Designing a minibinder against a DUF3299 protein

The target is a DUF3299 domain-containing protein from Cytophagales.

Target sequence: MIKYTKIFFFILSSLLTLSVWAVDEPLTISWKTLGDVNFNKKWNPSEGMFILEPEFGNSVKQLNGKMVKITGYMIPIDIETNYYVLSANPYAACFFCGGAGPESVLSIKFKKVTRRFDTDERLTISGKLVLNKDNLDELNYILTEAEVH

Starting binder, the first template: MSKVDVIFTEEELEEIKKMSEDEVIKFVVEKLKKEIGGEKKAYLVKLYRQTEDGELFPLSAPFLIGVDDDGNIQFSDDAAELIIDALKQ

All structures and binding outcomes here come from a prediction model, not from measurement.

1. What happens when the binder takes Ala42 to Pro and Leu82 to Ile? The variant is predicted to impair binding. Ala42, in strand 2, rested against target Tyr91 and Phe95, and Leu82, in helix 3, against target Leu52; now the binder cannot be placed reliably. Proline may disrupt the strand, though either mutation could be responsible.

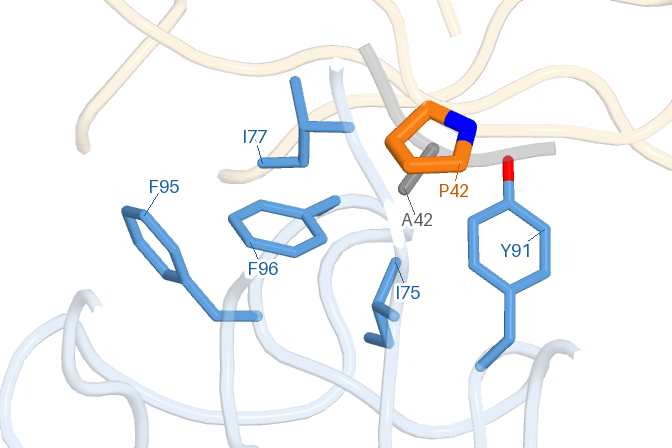
Binder Ala42 (gray) to Pro (orange), with target Tyr91 and Phe95 in blue. Here and below, any dashes link polar atoms that lie close in one sampled model; only those that persist from model to model count as bonds in the text.

2. What about Lys41 to Met, Ala42 to Tyr and Asp85 to Tyr? This combination is predicted to improve binding and becomes the template. Tyr42 keeps alanine's contacts, adds target Ile75 and Thr119, and hydrogen-bonds to target Asp120 and the Tyr91 backbone. Binder loop position 41 trades a backbone hydrogen bond to Tyr91 for packing. In helix 3, Tyr85 stays against target Lys41 and Phe50 without aspartate's salt bridge. Tyr42's ring and hydroxyl plausibly contribute most, but their effect is not isolated.

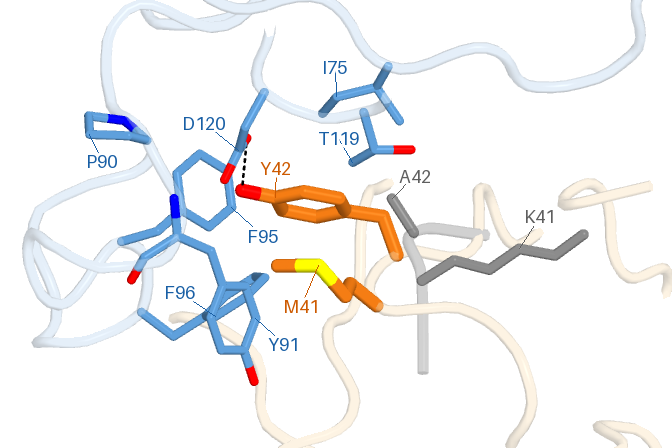
Ala42 to Tyr and Lys41 to Met, with target Tyr91, Thr119 and Asp120.

3. How do Met1 to Phe, Val67 to Ala and Tyr85 to Phe fare? Together they are predicted to impair binding. Phe1 still meets target Asp78, and Phe85 adds target Ile51 and Leu52, but position 67, in strand 4, loses its backbone hydrogen bond to target Tyr91. That loss may outweigh the added packing.

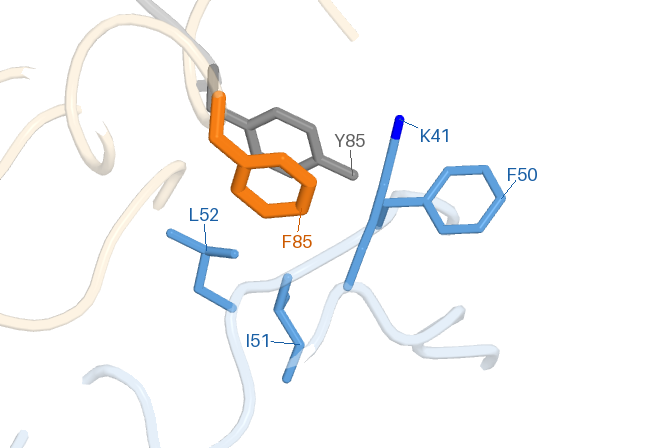
Tyr85 to Phe, with target Lys41, Phe50, Ile51 and Leu52.

4. What follows from Met1 to Tyr and Leu64 to Phe? The pair is predicted to impair binding greatly, and no dependable complex emerges. Met1 touched target Asp78, while Leu64, in strand 4, lay against target Phe95. A rigid ring may not fit where leucine did.

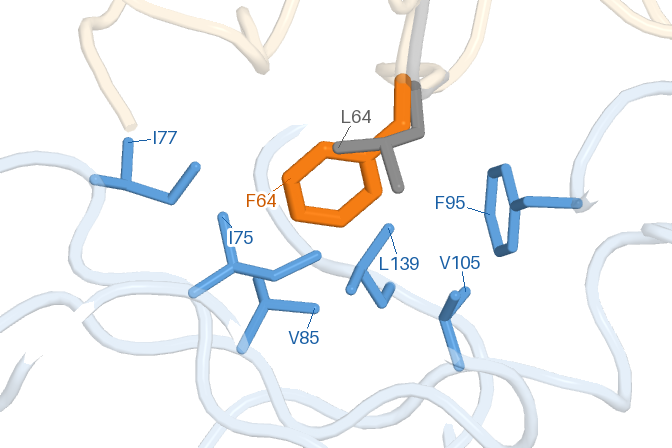
Leu64 to Phe overlaid on the template's pose, with target Phe95 and Val105.

5. And Pro58 to Leu with Gly66 to Val? This variant is predicted to impair binding severely, leaving the binder's placement uncertain. Pro58, in strand 3, only grazed target Glu47 and Met49, as did Gly66, in strand 4, target Tyr91. Such faint contacts explain little; the binder's own shape may depend on these residues.

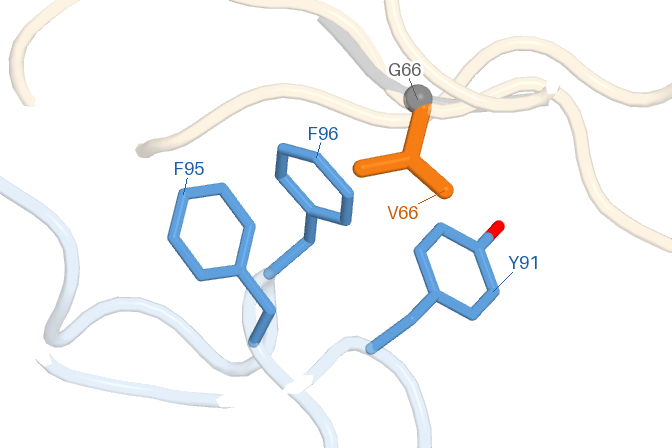
Gly66 to Val overlaid on the template's pose, with target Tyr91, Phe95 and Phe96.

6. What does reverting Tyr42 to Ala and Tyr85 to Asp do? It is predicted to impair binding greatly. Ala42 loses both of tyrosine's hydrogen bonds and its contact with target Thr119. Asp85 regains the salt bridge to target Lys41, which apparently cannot make up for removing two aromatic side chains.

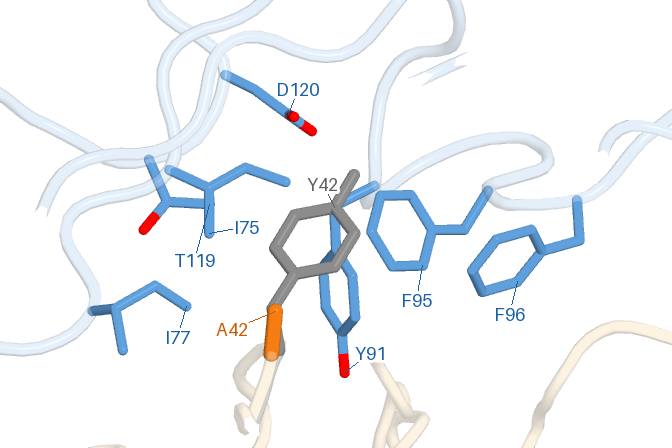
Tyr42 to Ala, with target Tyr91, Thr119 and Asp120.

7. How does the template respond to Tyr42 to Val and Leu82 to Val? These mutations are predicted to impair binding. Val82 settles against target Leu52, and Val42 retains target Ile75, Tyr91 and Phe95. Valine suits a strand, but it misses target Thr119 and cannot supply tyrosine's hydrogen bonds, a likely cost.

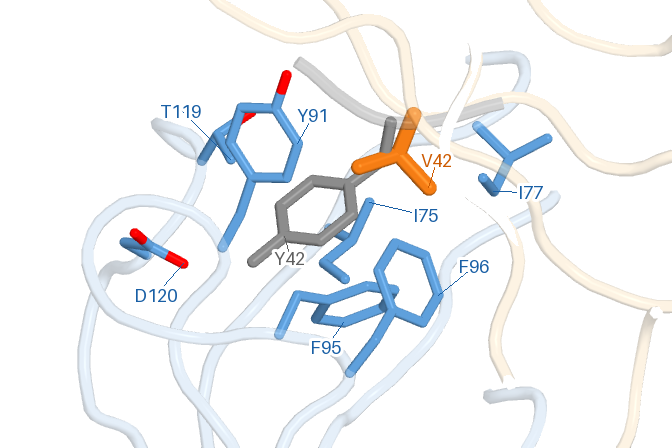
Tyr42 to Val, with target Ile75, Tyr91 and Phe95.

8. What if Tyr42 to Ala comes with Phe75 to Leu? The variant is predicted to impair binding. Ala42 holds on to only target Tyr91. Binder loop position 75 makes no lasting target contact either way, which points toward the missing tyrosine, although an effect within the binder remains possible.

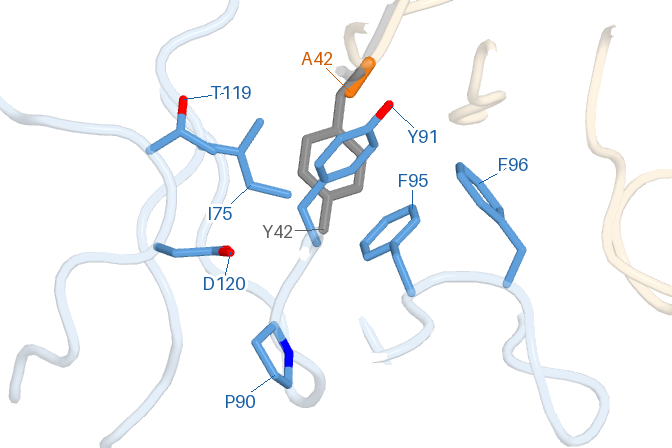
Tyr42 to Ala, with target Ile75, Tyr91 and Asp120.

9. What comes of Glu35 to Ile and Ala61 to Gln? The pair is predicted to improve binding, and both join the template. Loop residue Ala61 merely brushed target Leu136 and Glu138, whereas the longer, polar Gln61 lies against target Ile51 and hydrogen-bonds to the target's Leu52 backbone. Position 35, in helix 2, has no persistent target contact, so glutamine seems the likelier contributor.

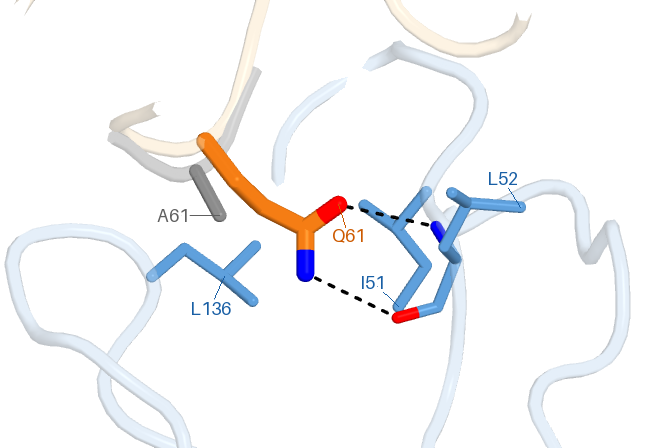
Ala61 to Gln, with target Ile51, Leu52 and Leu136.

10. How about Lys3 to Val, Gln74 to Lys and Tyr85 to Asp? This set is predicted to impair binding sharply. Position 3, in strand 1, remains peripheral, and position 74, in strand 5, still meets target Phe96. Asp85 forms a salt bridge with target Lys41 and exchanges target Leu52 for Phe50. Losing the ring may cost more than charge pairing returns.

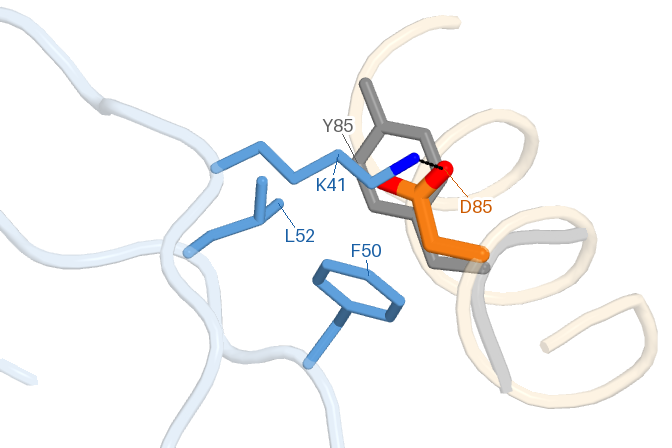
Tyr85 to Asp, with target Lys41, Phe50 and Leu52.

11. And if Lys3 to Val and Tyr85 to Asp accompany Met41 to Glu? These too are predicted to impair binding greatly. Val3 and Asp85 behave as before. Glu41 hydrogen-bonds to target Thr119 but gives up methionine's packing there and on target Tyr91, while binder Tyr42 loses its bond to target Asp120. Carboxylates seem poor substitutes for these packing side chains.

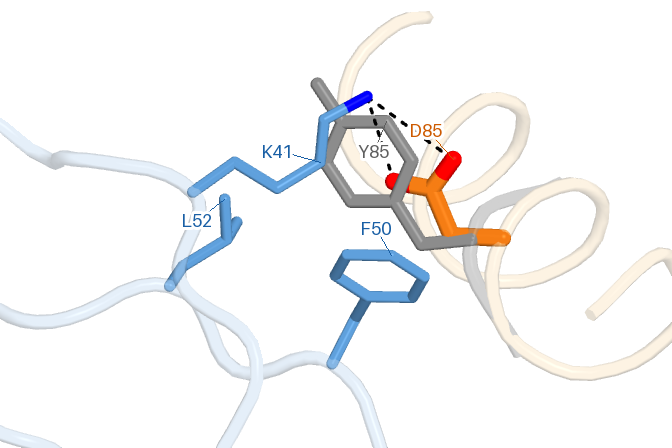
Tyr85 to Asp, beside target Lys41, Phe50 and Leu52.

12. What is the effect of Ser2 to Val and Leu64 to Asp? The variant is predicted to impair binding severely and has no reliable bound arrangement. Ser2, near the binder's terminus, paired backbones with target Ile77. Asp64 would put a charge where leucine met target Phe95, probably an unfavorable setting for it.

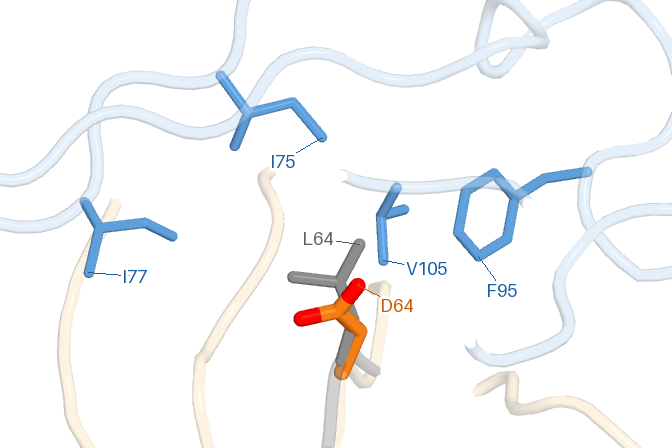
Leu64 to Asp overlaid on the template's pose, with target Ile75, Phe95 and Val105.

13. Where do Leu44 to Tyr, Asp78 to Glu and Gln89 to Arg lead? They are predicted to impair binding. In strand 2, Tyr44 keeps target Tyr83 but swaps target Ile77 for Leu139. In helix 3, Glu78 leaves a negative charge near target Glu103, and terminal Arg89 lets go of target Phe50. No single cause stands out.

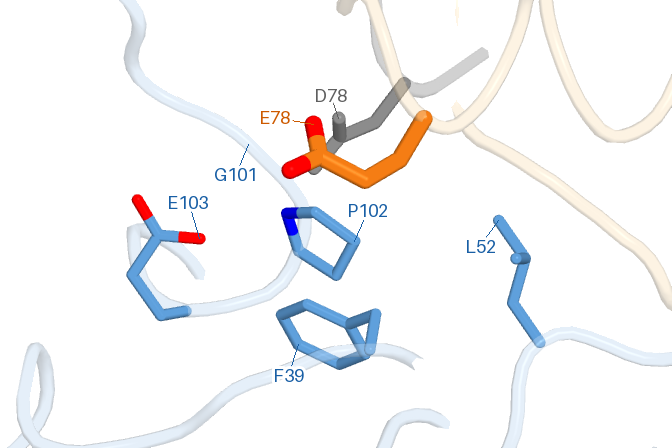
Binder Asp78 to Glu, with target Leu52, Pro102 and Glu103.

14. What do Lys46 to Arg and Ser76 to Ala bring? Binding is predicted to stay about the same, so the template stands. Arg46, in strand 2, preserves the salt bridge to target Asp137 and adds a hydrogen bond to the target's Leu136 backbone. Loop residue Ala76 loses serine's bond to the target's Ala100 backbone. Gain and loss may cancel.

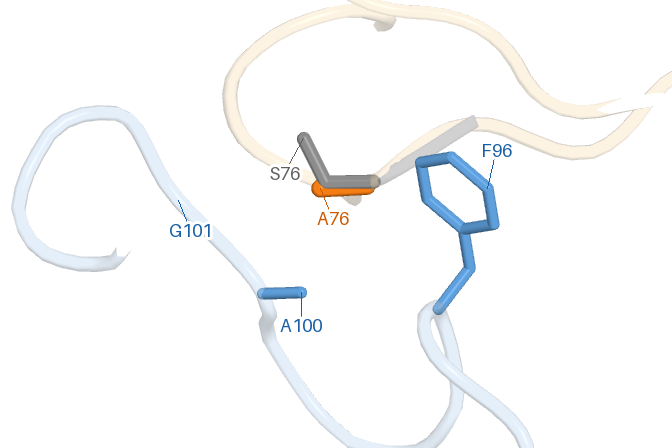
Ser76 to Ala, with target Phe96, Ala100 and Gly101.

15. How does a variant with Tyr42 to Ala, Leu44 to Met and Tyr85 to Asp compare? It is predicted to impair binding. Ala42 retains only target Tyr91, Met44 shifts from target Ile77 to Leu139, and Asp85 leaves target Leu52 while pairing with target Lys41. The loss of both rings is a plausible reason.

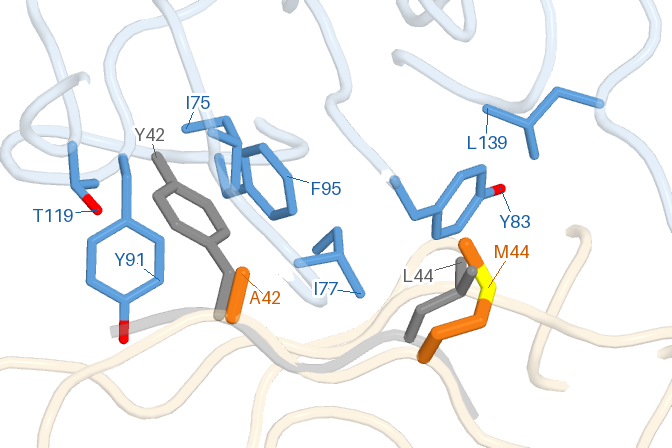
Tyr42 to Ala and Leu44 to Met, with target Ile77, Tyr83, Tyr91 and Leu139.

16. What about Lys46 to Leu with Asp78 to Glu? The pair is predicted to impair binding greatly. Leu46 still touches target Asp137 but cannot pair with its charge. Glu78 gains a hydrogen bond to the target's Gly99 backbone and loses target Pro102. The broken salt bridge may matter, though the two effects cannot be separated.

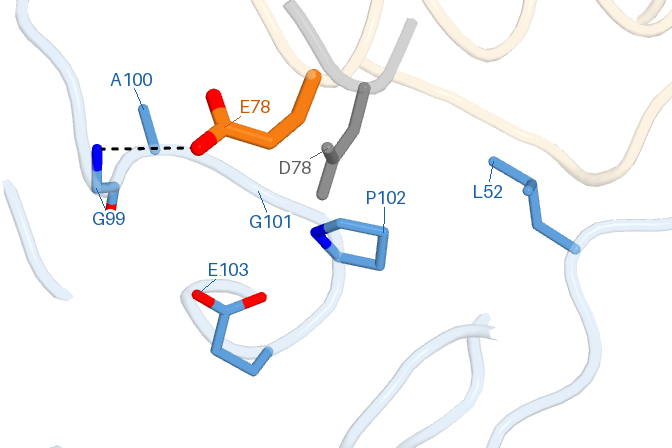
Binder Asp78 to Glu, with target Gly99, Gly101 and Pro102.

17. What happens with Asp78 to Tyr and Tyr85 to Trp? This variant is predicted to improve binding and becomes the template. Tyr78 keeps target Gly101 and Pro102, adds Leu52, and removes the like charge beside target Glu103. Trp85 covers target Phe50 as well as Lys41 and Leu52. Broader nonpolar packing and less repulsion could both contribute.

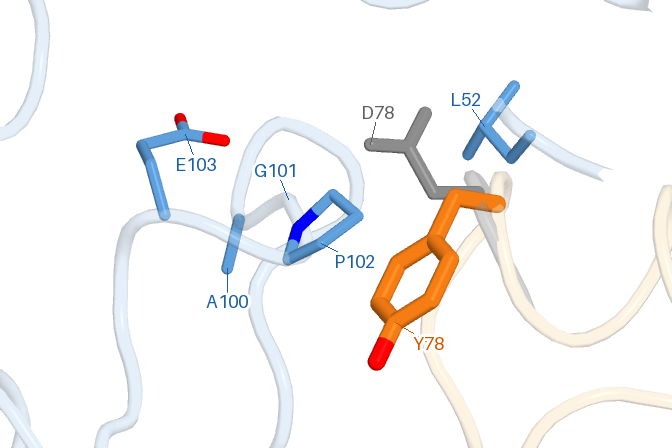
Binder Asp78 to Tyr, with target Leu52, Pro102 and Glu103.

18. How does this template take Tyr42 to Ala and Leu82 to Ile? The mutations are predicted to impair binding. Ala42 forfeits both hydrogen bonds along with target Ile75, Phe96 and Thr119, and neighboring binder Met41 loses its packing. Ile82 gives up only a glancing contact with target Leu52, making position 42 the likelier cause.

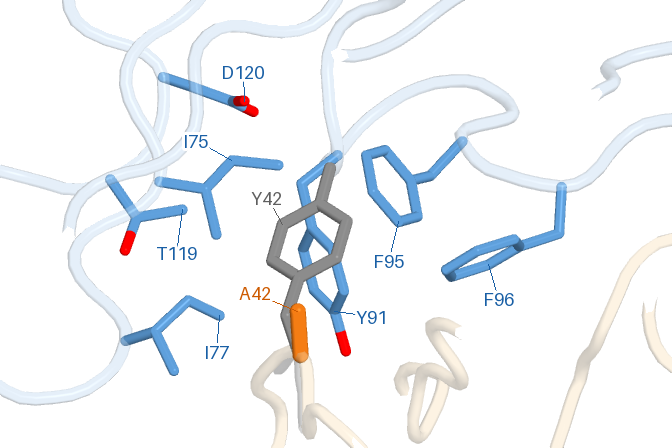
Tyr42 to Ala, with target Tyr91, Phe96 and Asp120.

19. What results from Ser2 to His with Tyr42 to Ala? The variant is predicted to impair binding. His2 keeps serine's contacts with target Ile77 and adds a hydrogen bond to its backbone, but Ala42 again reaches only target Tyr91. The extra bond seemingly cannot replace tyrosine's network.

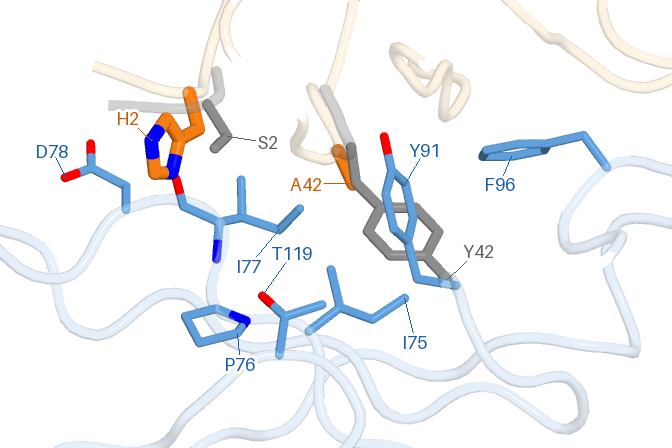
Tyr42 to Ala and Ser2 to His, with target Ile77, Tyr91 and Thr119.

The best design is variant 17, predicted to bind far better than the start, with a confidently modelled interface. It carries Glu35 to Ile, Lys41 to Met, Ala42 to Tyr, Ala61 to Gln, Asp78 to Tyr and Asp85 to Trp.

Final sequence: MSKVDVIFTEEELEEIKKMSEDEVIKFVVEKLKKIIGGEKMYYLVKLYRQTEDGELFPLSQPFLIGVDDDGNIQFSDYAAELIIWALKQ

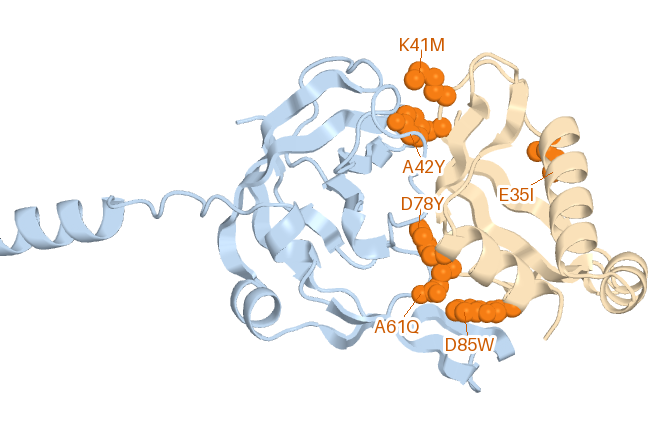
The final complex, with the target pale blue, the binder pale orange and side chains that differ from the start as orange spheres.

What does this target want from a binder? The predictions favor aromatic packing in two areas, although no mutation was tried alone. In one, binder Tyr42 lays a ring against target Ile75 and Tyr91 and hydrogen-bonds to Asp120, flanked by nonpolar binder Met41, Leu44 and Leu64. In the other, large aromatics at binder positions 78 and 85 cover target Phe50, Leu52 and Pro102. Polar support appears to come from binder Gln61, bonded to the target backbone, and from Lys or Arg at binder position 46, facing target Asp137.

The predictions disfavor variants with small residues or proline at binder position 42, acidic residues at 41, 78 or 85, Phe or Asp at 64, or Leu at 46, as well as replacing binder Pro58 and Gly66 together with bulkier residues.